# Shaping a minibinder against an HTH cro/C1-type protein

A phenylalanine stood out at this site, projecting from a target strand toward both a strand and a helix of the binder. The target was an HTH cro/C1-type domain-containing protein from Pseudomonadota, and its partner was an 81-residue minibinder. All structures and binding effects here were computed rather than measured, and may be mistaken.

Target sequence: MARRTVFTRQADGAVLRRIVRADGTVERKQHIPAKQWEIAAARAGTGLSQERFARLLGVSKRTLQEWEQGRKRPSGAARVLLKIAARQPEVLLKYAA

Starting binder: QPLEIEFDVEKFKNPKAMKQYMKEIAKQIKKEQASSGDIEARFEEVFEAIFFIFTEYSGGDDSDHYNEVMRPLRKYYEELQ

Predicted structure:
């Protein structure tokens, strides 16, 4: 069996990512906190590129990238918009050029 | 419900192989979930994982592969609805 990447959601919303070799041994593990995963998941729900999603949120592309990598946390209005993107992306998509 | 998604790493070697692989995954999900209400939820889980993988592999920047892989896969998923 080929080398695989496996995603497993934890009870707290975090995601465990494993890279598994062909022989079944785990080559690498990565724990992705729920707050980090949710940012990328919200954008995935909209289907927008980083550039367009950042513009929609009123932040720089670099800021969004830092949020998705877990280096910074969203603030204020951005948290509200991220919740809308996650639950009702069609509402935000009306304003996406 | 646990997110449990498995990808063959060799299929990430280039955008063409990845695009074809995602079509195969979508067909398999549709086949396995044909009579349940779970197809949409399963696709969203898979699509979230794909977004994460491509963004991470591109150094956190989706500029190079978004239009070639991510956008067409989103369209393919929407056509299965």
């Amino acid at each position: 069996m080929a080398r695989r990447t496996v995603f497993t959601r934890q009870a707290d919303g975090a995601v465990l990512r494993r890279i598994v070799r062909a022989d079944g041994t785990v080559e690498r593990k990565q724990h992705i906190p729920a707050k980090q995963w949710e940012i990328a998941a919200a954008r995935a729900g909209t289907g927008l590129s980083q550039e367009r999603f950042a513009r929609l949120l009123g932040v720089s592309k670099r800021t969004l990238q830092e949020w998705e990598q877990g280096r910074k946390r969203p603030s204020g209005a951005a948290r509200v918009l991220l919740k809308i993107a996650a639950r009702q992306p069609e509402v935000l998509l009306k304003y996406a050029a | 419900q646990p997110l449990e998604i498995e990808f063959d790493v060799e299929k990430f070697k280039n955008p063409k192989a990845m695009k074809q692989y995602m079509k195969e995954i979508a067909k398999q999900i549709k086949k396995e979930q044909a009579s349940s209400g779970d197809i949409e939820a399963r696709f969203e889980e898979v699509f979230e994982a794909i977004f994460f993988i491509f963004t991470e592999y591109s150094g956190g920047d989706d500029s190079d592969h978004y239009n070639e892989v991510m956008r067409p896969l989103r369209k393919y998923y929407e056509e299965l609805q």

Binder residues L3, I5, F7 and V9 made backbone hydrogen bonds with target R9, F7, T5 and R3, respectively, pairing the chains as antiparallel strands. The binder's third helix lay against target F7, W37 and A44, while its fourth reached target S49, Q50 and K61. Each step edited the best design so far, called the parent.

## 1. F47->V/Y57->H

The F47->V/Y57->H edits were predicted to spare affinity for the target. In the binder's third helix, F47 had rested on target A44, which the smaller valine only grazed. Binder loop residue 57 lost a marginal contact with target R17. Neither original ring seemed essential, but the parent was kept.

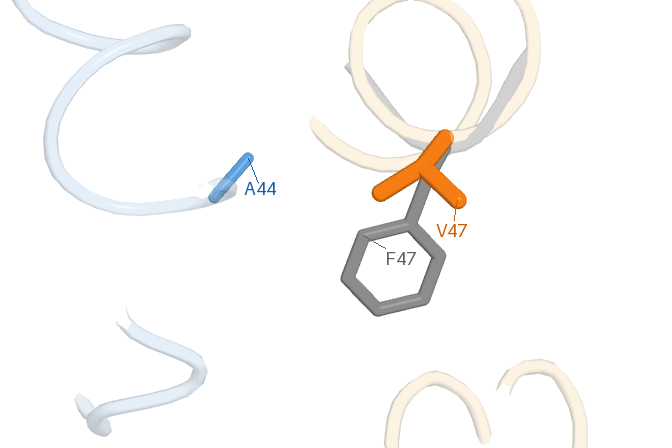
F47->V beside target A44, with the old side chain gray, the new one orange and the target blue. Only one of the repeated predictions is pictured each time, with dashes for its possible hydrogen bonds; only those that persist from model to model count as bonds in the text.

## 2. D8->L

With D8->L on the binder, predicted affinity decreased sharply relative to the parent. Strand residue D8 had only brushed target A2 and R3, yet the variant could not be placed reliably. Such light contacts did not explain the loss.

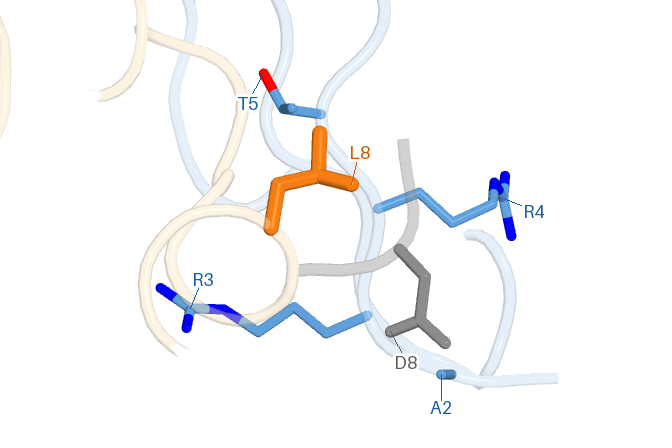
D8->L laid onto the parent's pose, with target A2, R3, R4 and T5.

## 3. L3->Y

For the L3->Y variant, modelled affinity improved. Like leucine, tyrosine paired with the backbone of target R9 and packed against that residue. Nearby, binder P2 gained contact with target A11 and binder E4 a hydrogen bond to target T8, although the fourth helix lost some hydrogen bonds. The broad ring may have seated this end of the strand better. This variant became the parent.

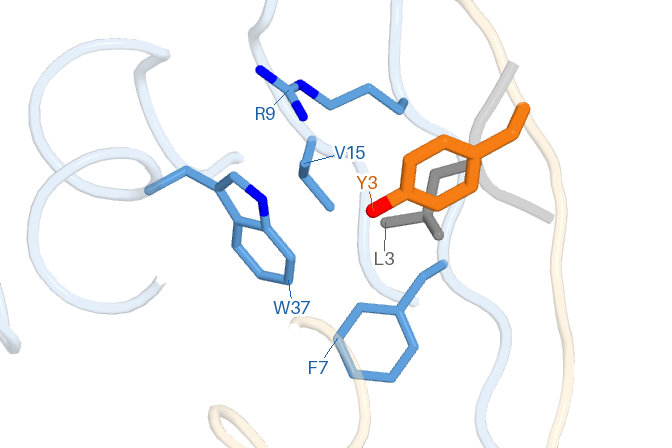
L3->Y with target F7, R9, V15 and W37.

## 4. Q1->N/I5->L

The Q1->N/I5->L edits boosted predicted affinity. Binder residue 1 still only skimmed target R9, and L5 kept the backbone bond to target F7 without isoleucine's packing. Farther off, binder T55 gained a hydrogen bond to target R43 while G60 and D62 of the binder lost contacts. No clear cause emerged, and both edits were carried forward.

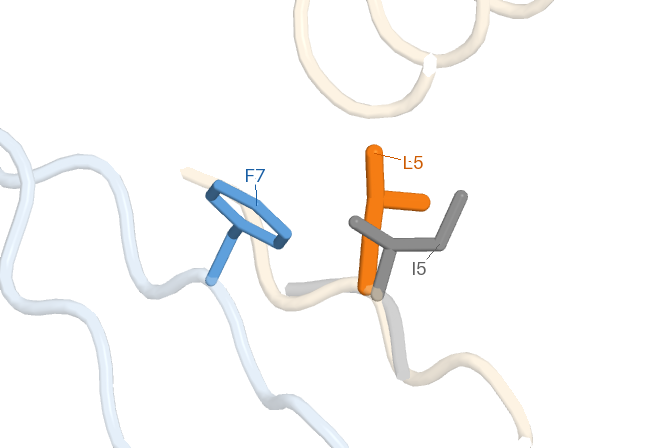
I5->L beside target F7.

## 5. L5->Y/D61->E

With L5->Y/D61->E, computed affinity fell far below the parent's. Binder residue 5 kept its backbone bond to target F7, and residue 61, in the fourth helix, kept its salt bridge to target K61. Contacts with target A11, R43 and S49 were lost elsewhere, perhaps because one of the larger side chains shifted the fit.

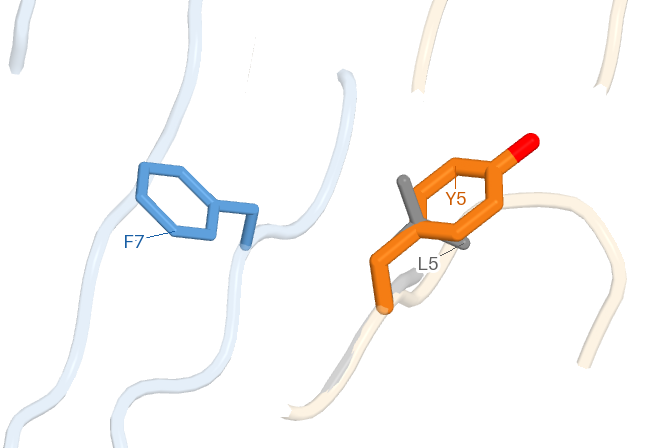
L5->Y beside target F7.

## 6. F7->L/D61->V

For F7->L/D61->V, predicted affinity declined steeply. Binder L7 preserved strand pairing but lost the ring's packing against target T5 and F7. Uncharged valine could not keep the salt bridge to target K61. Either loss could have contributed.

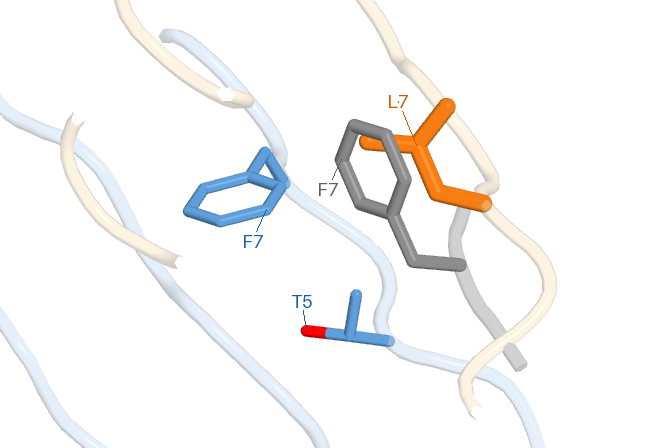
Binder F7->L with target T5 and F7.

## 7. D8->Q/F51->H

The D8->Q/F51->H edits compromised modelled affinity. Binder Q8 stayed at the fringe of the interface. In the third helix, F51 had covered target R43, A44 and G47, and the smaller, more polar histidine no longer reached G47. Binder Y3 also stopped packing against target R9, and a new salt bridge from binder E45 to that arginine apparently did not compensate.

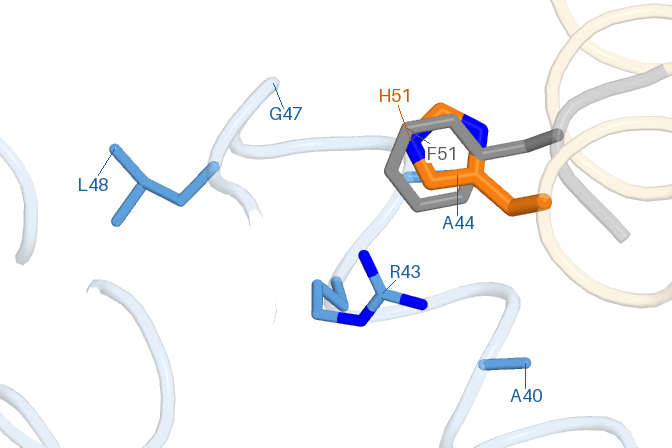
F51->H with target A40, R43, A44, G47 and L48.

## 8. F7->Y/V9->T

With F7->Y/V9->T, expected affinity dropped far below the parent's. Both binder positions kept their contacts, and threonine even added a hydrogen bond to the backbone of target R3. Each edit put a hydroxyl into a nonpolar side chain near target T5, so the cost of removing water from these groups may have outweighed the new bond.

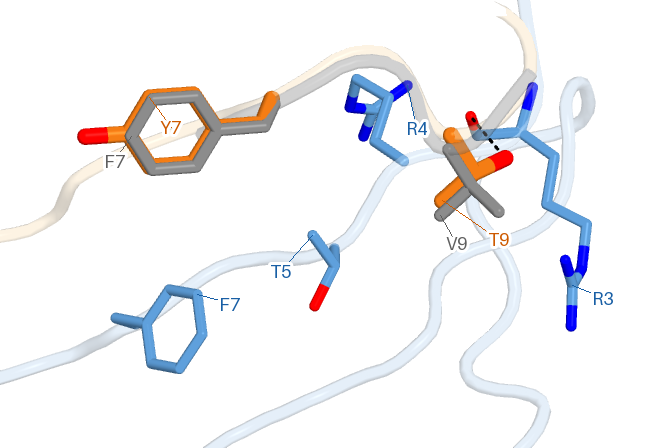
V9->T and F7->Y with target R3, R4, T5 and F7.

## 9. D61->I

For D61->I, computed affinity declined. Aspartate had paired with target K61, whereas isoleucine found no lasting partner, and binder T55 lost its bond to target R43. This single edit suggested that the charge was useful, although keeping it had not been enough in step 5.

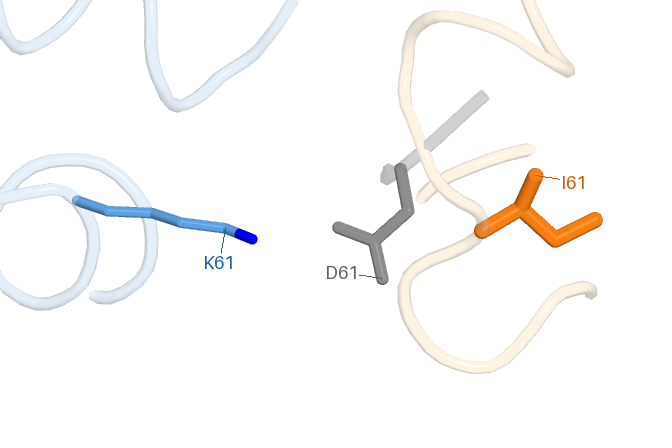
D61->I beside target K61.

## 10. E4->R/L5->M

The E4->R/L5->M edits severely compromised predicted affinity. Binder E4 had lain against target V6, hydrogen-bonded to T8 and formed a salt bridge with R18. Arginine kept only the packing and brought a positive charge near R18. Repulsion was a plausible cause, though methionine, which added packing against target F7, could not be cleared.

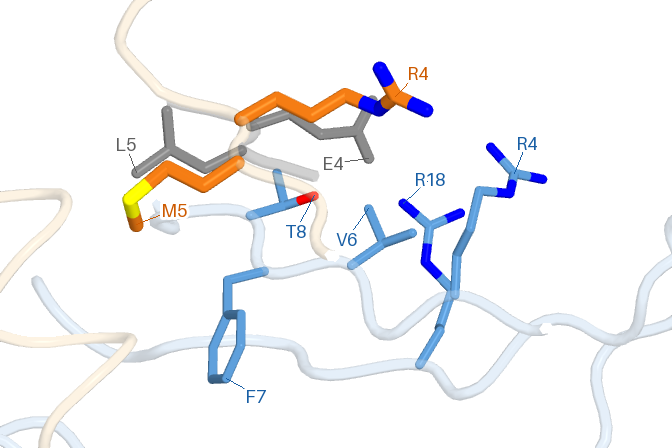
E4->R and L5->M with target R4, V6, F7, T8 and R18.

## 11. E4->L/D8->E

With E4->L/D8->E, modelled affinity decreased relative to the parent. Leucine gave up glutamate's contacts with target V6, T8 and R18, while binder E8 remained peripheral. The contacts pointed to position 4, but step 2 had shown that position 8 could matter too.

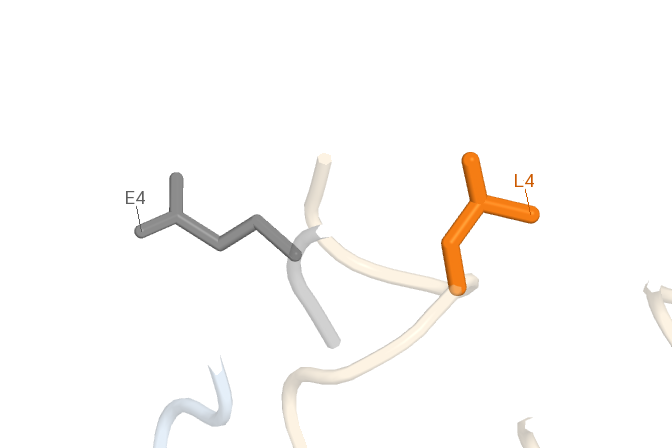
E4->L, with the parent laid onto the new pose.

## 12. N1->W/F51->I

For N1->W/F51->I, predicted affinity declined. Where asparagine had hardly met the target, tryptophan spread across target F7, T8, R9, V15 and W37. However, binder Y3 lost both its packing and its backbone bond with R9, suggesting that the new ring competed with strand pairing. Binder I51 also traded target G47 for A40.

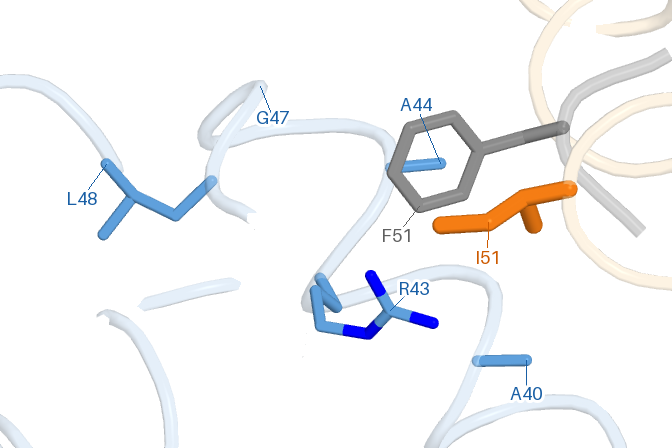
F51->I with target A40, R43, A44, G47 and L48.

## 13. L5->P

The L5->P edit greatly weakened computed affinity. Proline retained a backbone bond with target F7 and packed against it, but binder Y3 came away from target R9. Proline lacks an amide hydrogen and restricts the backbone, so it probably distorted the paired strand.

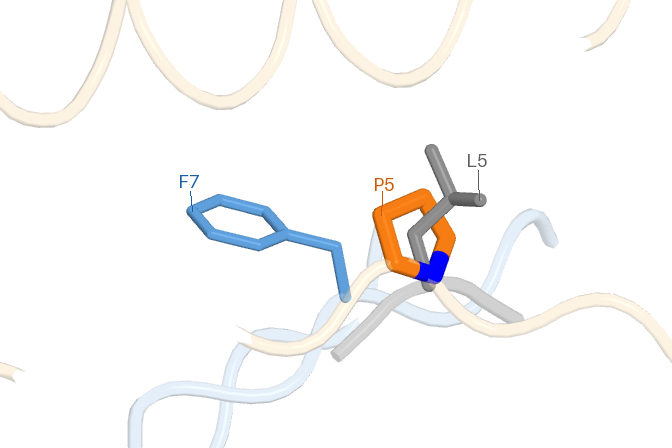
L5->P beside target F7.

## 14. F52->I/G60->E

With F52->I/G60->E, predicted affinity decreased sharply. In the binder's third helix, F52 had nestled among target F7, I32 and W37, and isoleucine lost I32. In the following loop, glutamate exchanged glycine's backbone bond with target Q50 for a salt bridge to target R43, but also approached the like-charged target E68. Poorer packing, repulsion and lost flexibility were all possible causes.

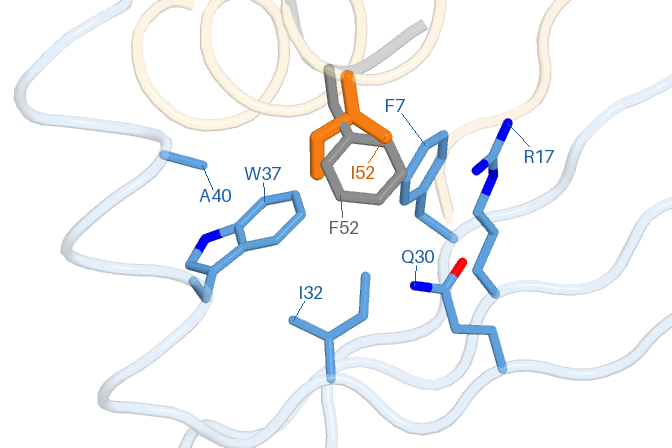
F52->I with target F7, R17, Q30, I32, W37 and A40.

## 15. V9->D/E48->F

For V9->D/E48->F, modelled affinity fell steeply. Binder D9 gained a salt bridge to target R3 but lost valine's packing against T5. In the third helix, F48 still touched target W37 and A41 but could not reproduce glutamate's hydrogen bond to W37. The new charge pair apparently failed to repay these losses.

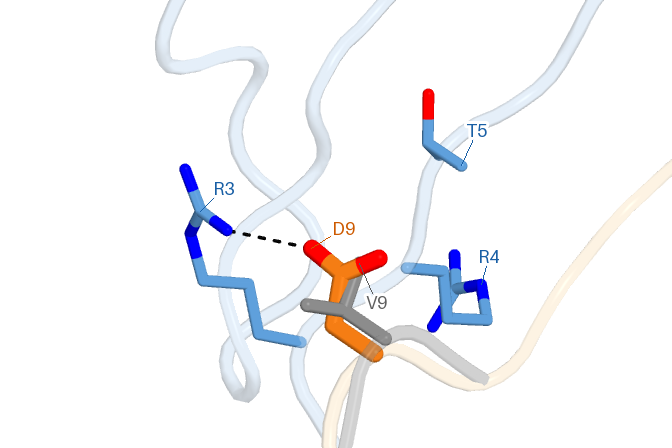
V9->D with target R3, R4 and T5.

## 16. F7->L/F52->L

The F7->L/F52->L edits badly compromised predicted affinity. Both binder rings had pressed against target F7, one from the strand and one from the helix. The variant had no trustworthy bound arrangement, so new contacts could not be read, but shrinking both side chains may have hollowed out the aromatic cluster.

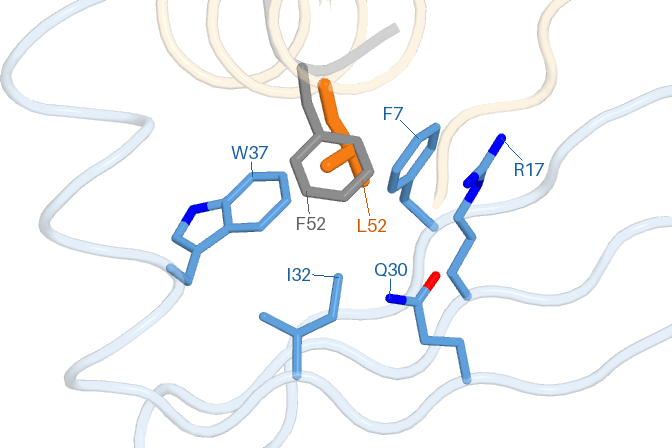
F52->L with target F7, R17, Q30, I32 and W37.

## 17. E4->I/D8->N

With E4->I/D8->N, expected affinity ended far below the parent's. Isoleucine only grazed the target strand, losing the bonds to target T8 and R18, while binder N8 brushed target A2 and R3 as before. Removing two negative charges beside an arginine-rich surface was probably unfavorable.

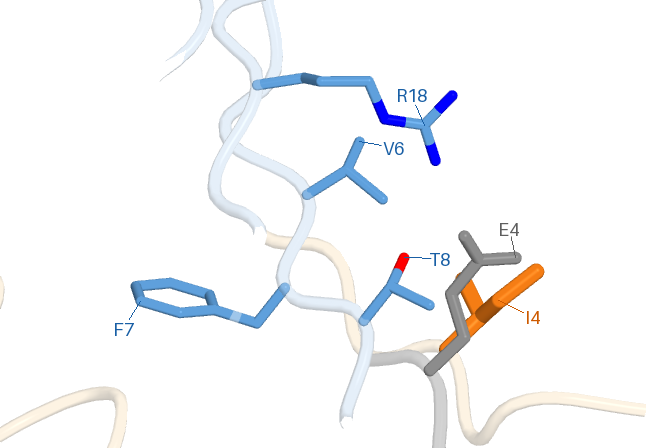
E4->I with target V6, F7, T8 and R18.

## 18. L5->V/Y66->M

For L5->V/Y66->M, predicted affinity improved. Binder V5 kept the backbone bond to target F7. In the fourth helix, neither the parent's Y66 nor the new methionine held a consistent target contact. Binder T55 moved from target R43 to E68 and Q69, and contacts with target T5 and R28 from the same helix lapsed. Valine's preference for strands may have helped, but neither edit was tested alone. Both were kept.

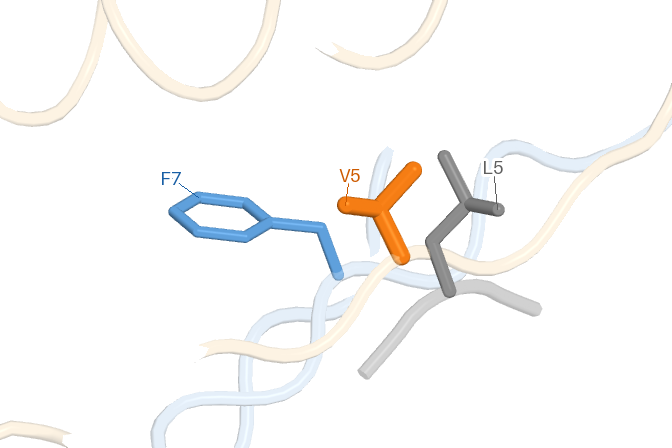
L5->V beside target F7.

## What this target wants from a binder

The best design came from step 18. It carried Q1->N/L3->Y/I5->V/Y66->M relative to the start, and its predicted binding was far better, with a confidently modelled interface.

Final binder: NPYEVEFDVEKFKNPKAMKQYMKEIAKQIKKEQASSGDIEARFEEVFEAIFFIFTEYSGGDDSDHMNEVMRPLRKYYEELQ

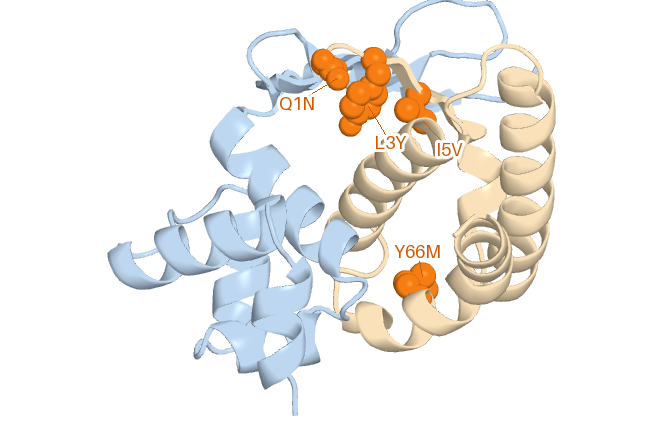
The whole final complex, with the target pale blue, the binder pale orange and side chains that differ from the start as orange spheres.

The predictions favored an intact binder strand paired along target R3 to R9. On the binder, they preferred tyrosine at position 3, the only gain traced to a single edit, and glutamate at 4, facing target T8 and R18. Position 5 held valine or leucine in the later improved designs, and aspartate at 8 seemed worth keeping despite its sparse contacts.

They also favored a nonpolar center, with binder F7 and F52 against target F7, binder V9 against target T5, and binder F51 over target R43 to G47. Around it, the binder's acidic E6, E48 and E56 met target R4, W37 and R17, and aspartate remained the preferred residue at binder position 61.

The predictions argued most directly against proline at binder position 5, leucine at 8 and isoleucine at 61. Paired edits further suggested avoiding smaller replacements for the central rings, polar groups at 7 and 9, loss of the acid at 4, and extra contacts won at the expense of strand pairing.